Side-chain changes in an antibody Fv against a Virgibacillus cytosolic protein

The starting design was an antibody Fv of 238 residues, modelled against a largely helical site on a cytosolic protein from Virgibacillus. The target sequence may represent one domain of that protein.

Target: MKTMYDIQQFLRKYGTFIYTGNRLGDLQMMELEINELYELGFIENKTYMEAKMILKKEITSTLKQKKGSH

Starting design: VH: QVQLVQSGAEVKKPGASVKVSCKASGYTFTPAIMSWVRQAPGQGIEWMGWINLVIESTNYAQKVQGRVTMTTDRSTSTAYMDLRSLRSDDTAVYYCARLDLLRSVSSSSLSSKMVWGQGTTVTVSS VL: DVVMTQSPLSLPVTLGQPASISCRSSQSLVNHVGKNSLNWFQQRPGQSPRRLIYKASIRDSGVPDRFSGSGSGTDFTLKISRVEAEDVGFYYCMQYVDDPYTFGGGTKVEIK

Computed backbone of the complex, before any changes:
Amino acid sequence: MKTMYDIQQFLRKYGTFIYTGNRLGDLQMMELEINELYELGFIENKTYMEAKMILKKEITSTLKQKKGSH
Amino acid sequence: QVQLVQSGAEVKKPGASVKVSCKASGYTFTPAIMSWVRQAPGQGIEWMGWINLVIESTNYAQKVQGRVTMTTDRSTSTAYMDLRSLRSDDTAVYYCARLDLLRSVSSSSLSSKMVWGQGTTVTVSS
Amino acid sequence: DVVMTQSPLSLPVTLGQPASISCRSSQSLVNHVGKNSLNWFQQRPGQSPRRLIYKASIRDSGVPDRFSGSGSGTDFTLKISRVEAEDVGFYYCMQYVDDPYTFGGGTKVEIK
């Protein structure tokens, strides 16, 4: 699991569809879903850590873009 | 509501292979993990590995790494565990166990349900 | 590997009385989201295992409320508040925090 696209495809296979029109809100909902799947035993440790790292970077980047615009 | 039926008992010689099948019936469209465990006579339970039925990724116990292959056939809803280079200490009852992801209709909460096959006795003797 | 130690190995009980089974792990079972990754299984004579408890304390669906799980970190307990005849069999704890997943040695519950 290497990209945000990979995370979205993974979640789609579990019946998760997150498109609210708010990118930060969507990212945070994806993180919650990933955590819940991990707690239930559907995601192995390595995959979980990879997904969490990607989501953390994207959330941080989204927050910086909002700060950097007018 | 999902039921798992495993293939019948097998008697093998050391060095042979065995392929155990685990057929799911009922509603099998939920996301799931299939685990394989074994129980030697009079012994506890040993985890062998699992296959994620959604993405077909596998995770094998190091003790059997290199000797085991877990696969799935979606068209028949059947999972397989293939164990090679059999030894006498591989004599055991082999179980498949399916972990289904459950999503509540009335809330967004997740839970899980575990269902077990009936077991397959594999005897490895000279 | 995480070593799972159960006690007692054999637990004779009188019908209607409580039973308690201990499970201890060689390392913490707390996962990356702060939850205990511990299952409890029941295996009745001649039957496949059945999951009773996951996340140390959550009953699986269809499991009677006389079964409860408790504990955290390295020390866990399965309790049966009132033993019934159908509760005879072996009980196993299992950790799923680290590979390979490992089981306790089992506790035989029998009616005396």

All structures and binding effects described here were computed, and none was measured. Numbering runs sequentially along each chain and follows no antibody convention.

The heavy chain covered the target's Y14 and F42. Heavy-chain P31, V54 and L101 lay against Y14, while I33, L99, L101 and S112 gathered around F42. Heavy-chain R103 formed a salt bridge with target E33. The light chain placed CDR-L1 along target Y38, Y48 and M49, and its K55 paired with target E39. Each round was built on the incumbent, the best design up to that point, and compared with it.

Round 1. Under heavy-chain S to T at position 111, the predicted interface became neither stronger nor weaker. This CDR-H3 serine only grazed target L40, and threonine did the same, although neighbouring heavy-chain L110 lost its contact with L40. The extra methyl group apparently found little to do at the edge of the site. The starting design remained the incumbent.

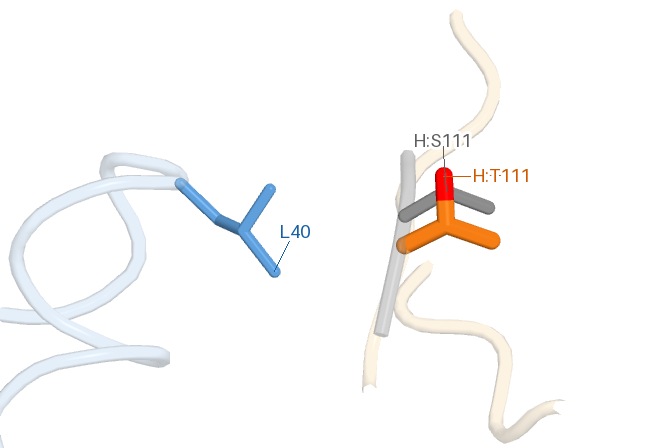
Heavy-chain S to T at position 111 beside target L40, with the old side chain in gray, the new one in orange and target residues in blue. Here and below, any dashes link polar atoms that lie close in one sampled model; a bond that most other predictions lack is treated as absent in the text.

Round 2. With heavy-chain I to T at position 55 and S to N at position 111, the complex was predicted to form about as readily as before. In CDR-H2, threonine rested against target F10 as isoleucine had, so a smaller, more polar branched residue could preserve that contact. Asparagine at 111 still only brushed target L40. Neither change was kept.

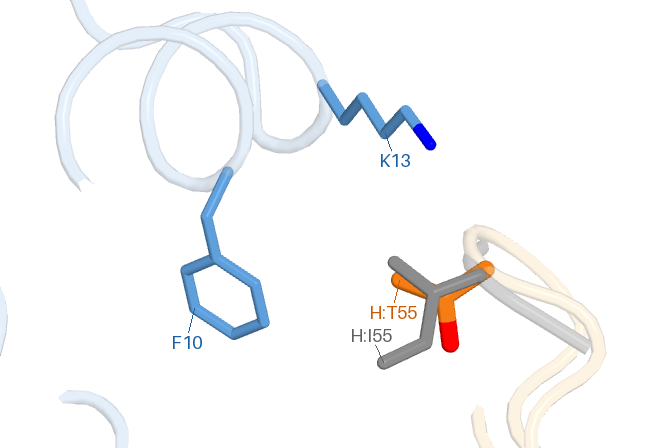
Heavy-chain I to T at position 55, with target F10 and K13.

Round 3. Introducing light-chain V to T at position 97 brought no real shift in predicted binding. This CDR-L3 residue hydrogen-bonded to target N45 through its backbone, which probably explains why a side chain of similar shape served equally well. Elsewhere, heavy-chain L110 lost contact with target L37. The incumbent stood.

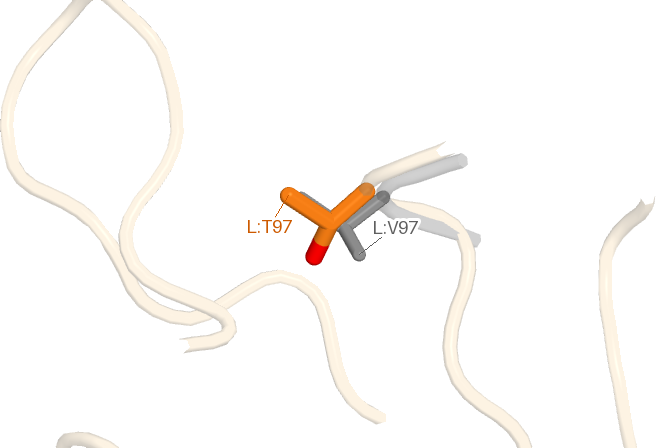
Light-chain V to T at position 97, with no target residue near enough to be drawn.

Round 4. The variant with heavy-chain L to F at position 101 was predicted to bind far worse and was dropped. The CDR-H3 leucine had nestled among target Y14, L37 and F42. With phenylalanine, no reliable pose emerged, so its contacts could not be assessed. A plausible inference is that this hydrophobic patch suited a branched aliphatic side chain better than a larger, rigid ring.

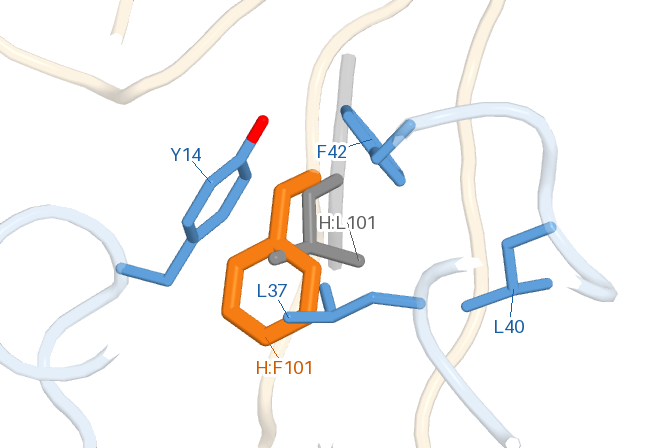
Heavy-chain L to F at position 101, with target Y14, L37, L40 and F42.

Round 5. For light-chain V to A at position 33, the computed effect was an increase in binding. The CDR-L1 valine had touched target N35, Y38, E39 and Y48, whereas alanine touched only Y38. Next door, light-chain H32 gained a contact with target N45. The smaller residue may have relieved crowding and let the loop settle, so a position can lose contacts while the design improves. This variant became the incumbent.

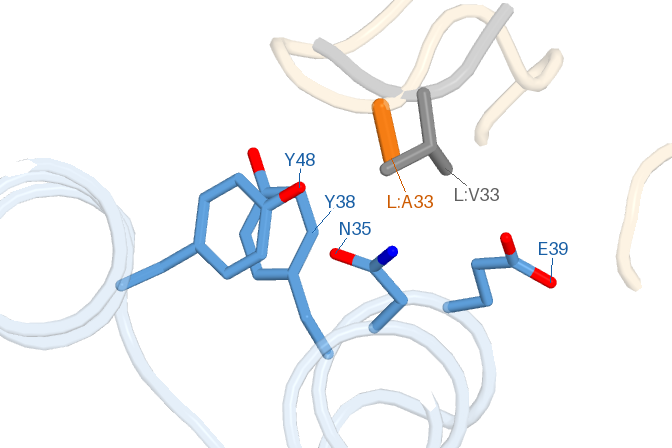
Light-chain V to A at position 33, with target N35, Y38, E39 and Y48.

Round 6. With heavy-chain M to E at position 114, predicted affinity was far lower than the incumbent's. The methionine had no consistent contact with the target, and the glutamate variant could not be placed reliably, so the contacts offered no explanation. A charge near the base of CDR-H3 may have disturbed the packing that supports the loop. Methionine was retained.

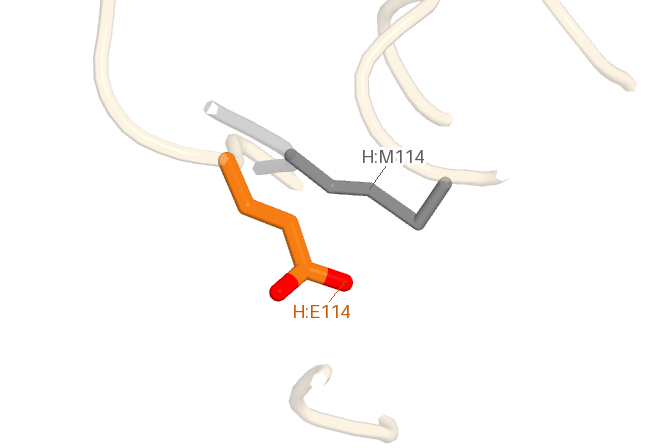
Heavy-chain M to E at position 114, laid onto the earlier design's pose, with no target residue near enough to be drawn.

Round 7. Under heavy-chain L to V at position 99 and D to V at position 100, the modelled interface was about as strong as before. Valine at 99 kept leucine's contact with target F42, and position 100 only skimmed that ring whether charged or nonpolar. Heavy-chain L110 gained a backbone hydrogen bond to target E36, while light-chain V97 lost its bond to target N45. These shifts may have offset each other. The pair was not carried forward.

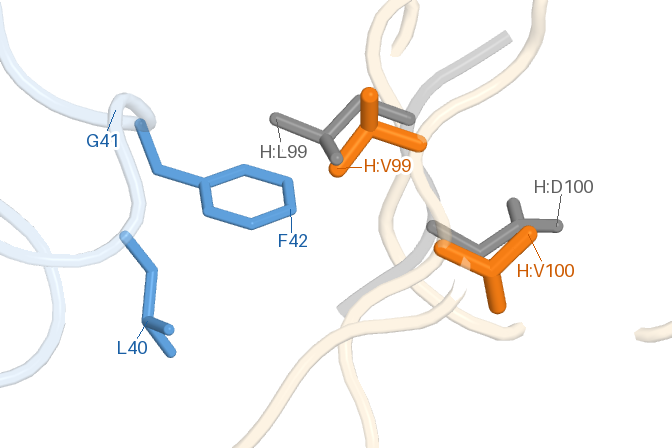
Heavy-chain L to V at position 99 and D to V at position 100, with target L40, G41 and F42.

Round 8. After heavy-chain E to L at position 56, the complex was predicted to form more readily. Neither residue at this CDR-H2 position made lasting contact with the target, so the contacts did not account for the gain. Removing a negative charge might have helped near a site rich in glutamates, or leucine might have steadied the loop. The variant became the incumbent, carrying light-chain A33 and heavy-chain L56.

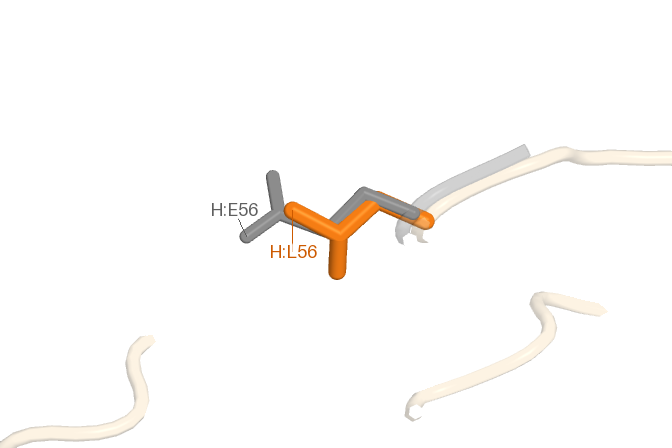
Heavy-chain E to L at position 56, with no target residue near enough to be drawn.

Round 9. Introducing light-chain A to V at position 33 produced a decline in predicted binding. Valine again reached beyond target Y38 to N35, E39 and Y48. This reversal of round 5 showed that the preference for alanine held with heavy-chain L56 present, and it supported the idea that a branched side chain crowded this spot. Alanine stayed.

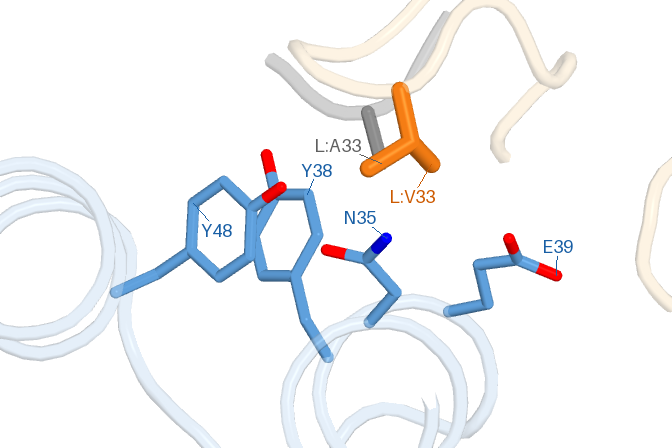
Light-chain A to V at position 33, with target N35, Y38, E39 and Y48.

Round 10. The variant with heavy-chain P to D at position 31 and S to N at position 111 was expected to bind worse and was set aside. The CDR-H1 proline had lain against target Y14, but aspartate only grazed K13, Y14 and F42. Position 111 remained marginal to target L40. Heavy-chain N52 gained a hydrogen bond to the target's F42 backbone, and light-chain Y54 lost contact with L40. Since N111 had been tolerated in round 2, replacing a nonpolar ring with a charge was the likelier cause, though that change was not tested alone.

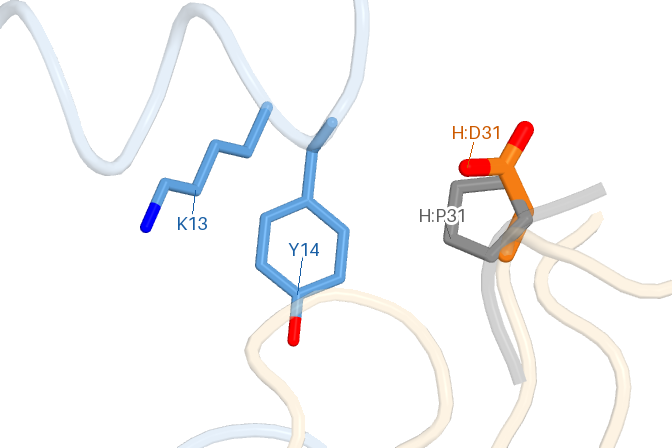
Heavy-chain P to D at position 31, with target K13 and Y14.

Round 11. For light-chain H to L at position 32 together with D to Y at position 99, computed binding increased. Leucine preserved the histidine's backbone hydrogen bond to target Y38 and its packing against Y38, N45, Y48 and M49, a largely nonpolar surface. In CDR-L3, aspartate had made no persistent contact, whereas tyrosine lay against target E44 and hydrogen-bonded to it. A hydroxyl can donate a hydrogen bond to a carboxylate, which another carboxylate would repel. Heavy-chain L110 also gained contact with target E33, and light-chain V97 lost its bond to N45. Both changes entered the incumbent, and the credit could not be divided between them.

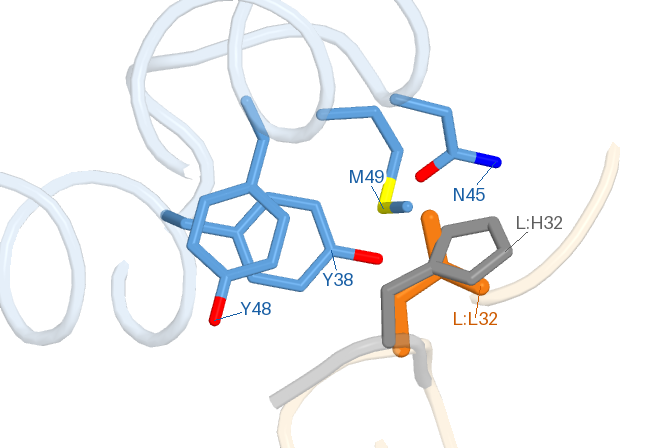
Light-chain H to L at position 32, with target Y38, N45, Y48 and M49.

Round 12. With heavy-chain L to F at position 101 and S to Y at position 109, predicted affinity fell far below the incumbent's. Phenylalanine kept leucine's contacts with target Y14, L37 and F42 and also reached L40. Tyrosine at 109 lost the serine's faint contact with target E36, while light-chain A33 picked up target E39. Phenylalanine had already fared badly alone in round 4, which suggested that its wider reach came with a poor fit. The tyrosine's share was unknown, and neither change was kept.

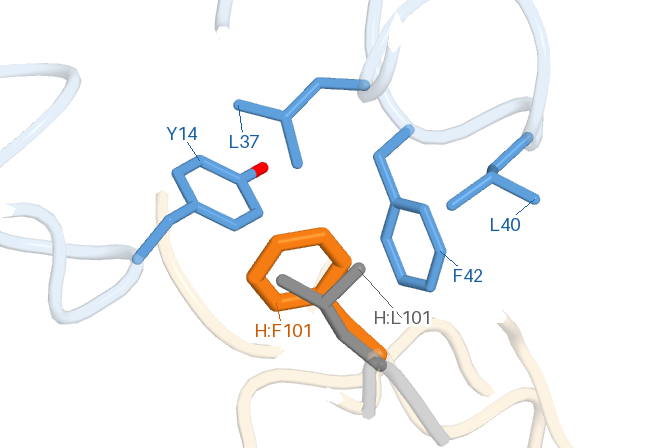
Heavy-chain L to F at position 101, with target Y14, L37, L40 and F42.

Round 13. Under heavy-chain V to D at position 54 and light-chain A to I at position 33, the predicted interface became much weaker. Valine had packed against target K13 and Y14, but aspartate merely brushed K13 and formed no salt bridge. Isoleucine extended past target Y38 to E39 and Y48, much as valine had at that position. Heavy-chain I55 gained contacts with target F10 and Y14, while heavy-chain L110 lost E33 and light-chain Y54 lost L40. Lost nonpolar packing and renewed crowding could both have contributed. The incumbent was unchanged.

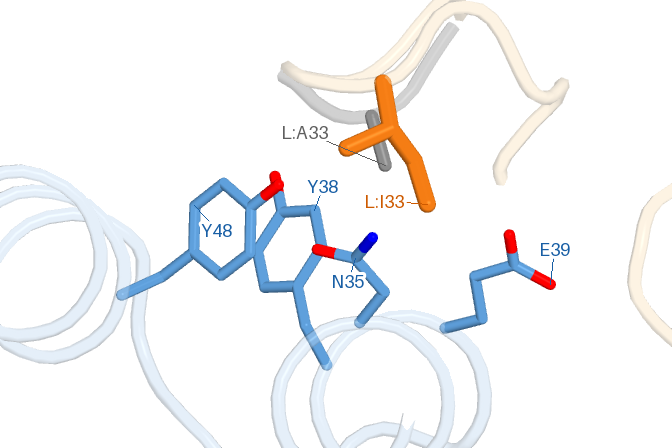
Light-chain A to I at position 33, with target N35, Y38, E39 and Y48.

Round 14. With light-chain Y to D at position 99 and Y to R at position 101, the complex was predicted to form less readily. Restoring aspartate removed the packing and hydrogen bond to target E44. Arginine only just reached target G41, from a position that had made no regular contact. Light-chain V97 recovered its bond to target N45, but heavy-chain L110 lost E33 and light-chain Y54 lost L40. The result was consistent with a useful role for light-chain Y99, although the arginine prevented a clean test. Both tyrosines stayed.

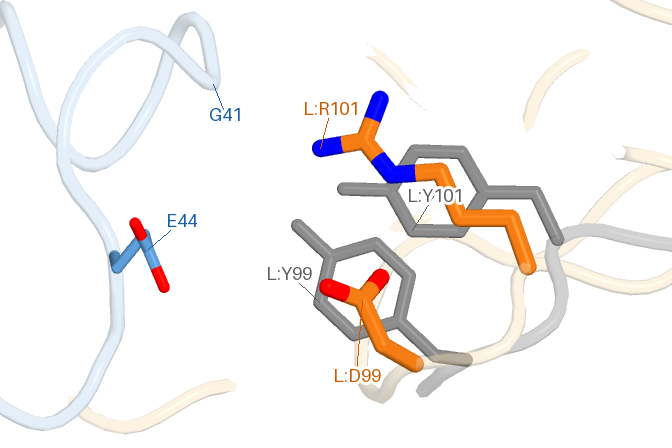
Light-chain Y to D at position 99 and Y to R at position 101, with target G41 and E44.

Round 15. Introducing heavy-chain S to D at position 111 and light-chain N to Q at position 31 brought a steep decline in predicted binding. Aspartate grazed target L40 as serine had, and glutamine kept asparagine's contact with target Y38. However, light-chain L32 lost its hydrogen bond to Y38 and its packing against Y38 and N45, while heavy-chain S112 gained contact with target F42. The longer glutamine may have displaced its neighbour, or the aspartate may have been unwelcome near the target's acidic residues. The pair was rejected.

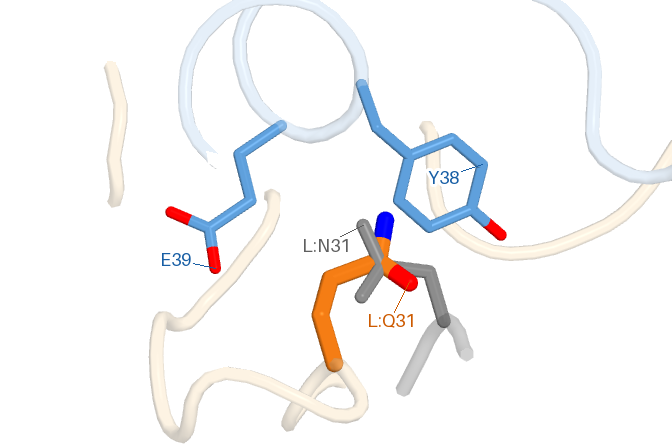
Light-chain N to Q at position 31, with target Y38 and E39.

The best design overall came from round 11. It carried heavy-chain E to L at position 56 and light-chain H to L at position 32, V to A at position 33 and D to Y at position 99. It was predicted to bind far better than the start, with moderate confidence in the modelled interface.

Final design: VH: QVQLVQSGAEVKKPGASVKVSCKASGYTFTPAIMSWVRQAPGQGIEWMGWINLVILSTNYAQKVQGRVTMTTDRSTSTAYMDLRSLRSDDTAVYYCARLDLLRSVSSSSLSSKMVWGQGTTVTVSS VL: DVVMTQSPLSLPVTLGQPASISCRSSQSLVNLAGKNSLNWFQQRPGQSPRRLIYKASIRDSGVPDRFSGSGSGTDFTLKISRVEAEDVGFYYCMQYVDYPYTFGGGTKVEIK

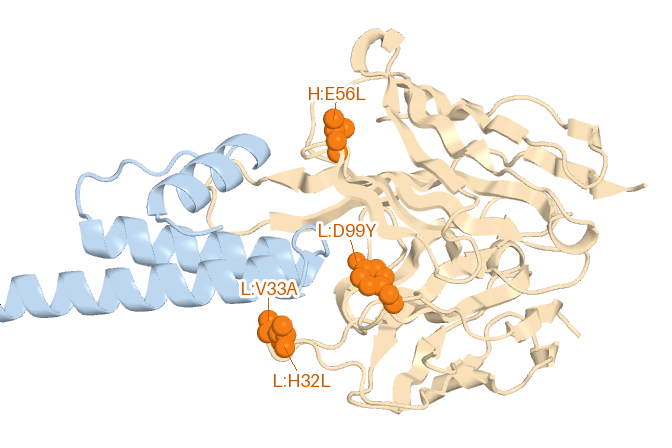
The whole final complex, with the target in pale blue, the binder in pale orange and side chains that differ from the start as orange spheres.

The predictions favored nonpolar side chains of moderate size over target Y14, L37 and F42: heavy-chain P31, I33, V54, L99 and especially L101. Along target Y38, they favored a small residue at light-chain 33, beside N31 and L32. The target's glutamates were met by heavy-chain R103 at E33 and light-chain K55 at E39, both left unchanged throughout, and by heavy-chain W50 and light-chain Y99 at E44. Light-chain L32 and Y99 were favored as a pair. Away from direct contact, leucine was preferred to glutamate at heavy-chain 56.

The predictions argued against phenylalanine at heavy-chain 101, branched residues at light-chain 33 and glutamate at heavy-chain 114. Every variant that introduced an acidic residue fared worse, although most carried a second change, so added negative charge was a likely but unproven liability against this target.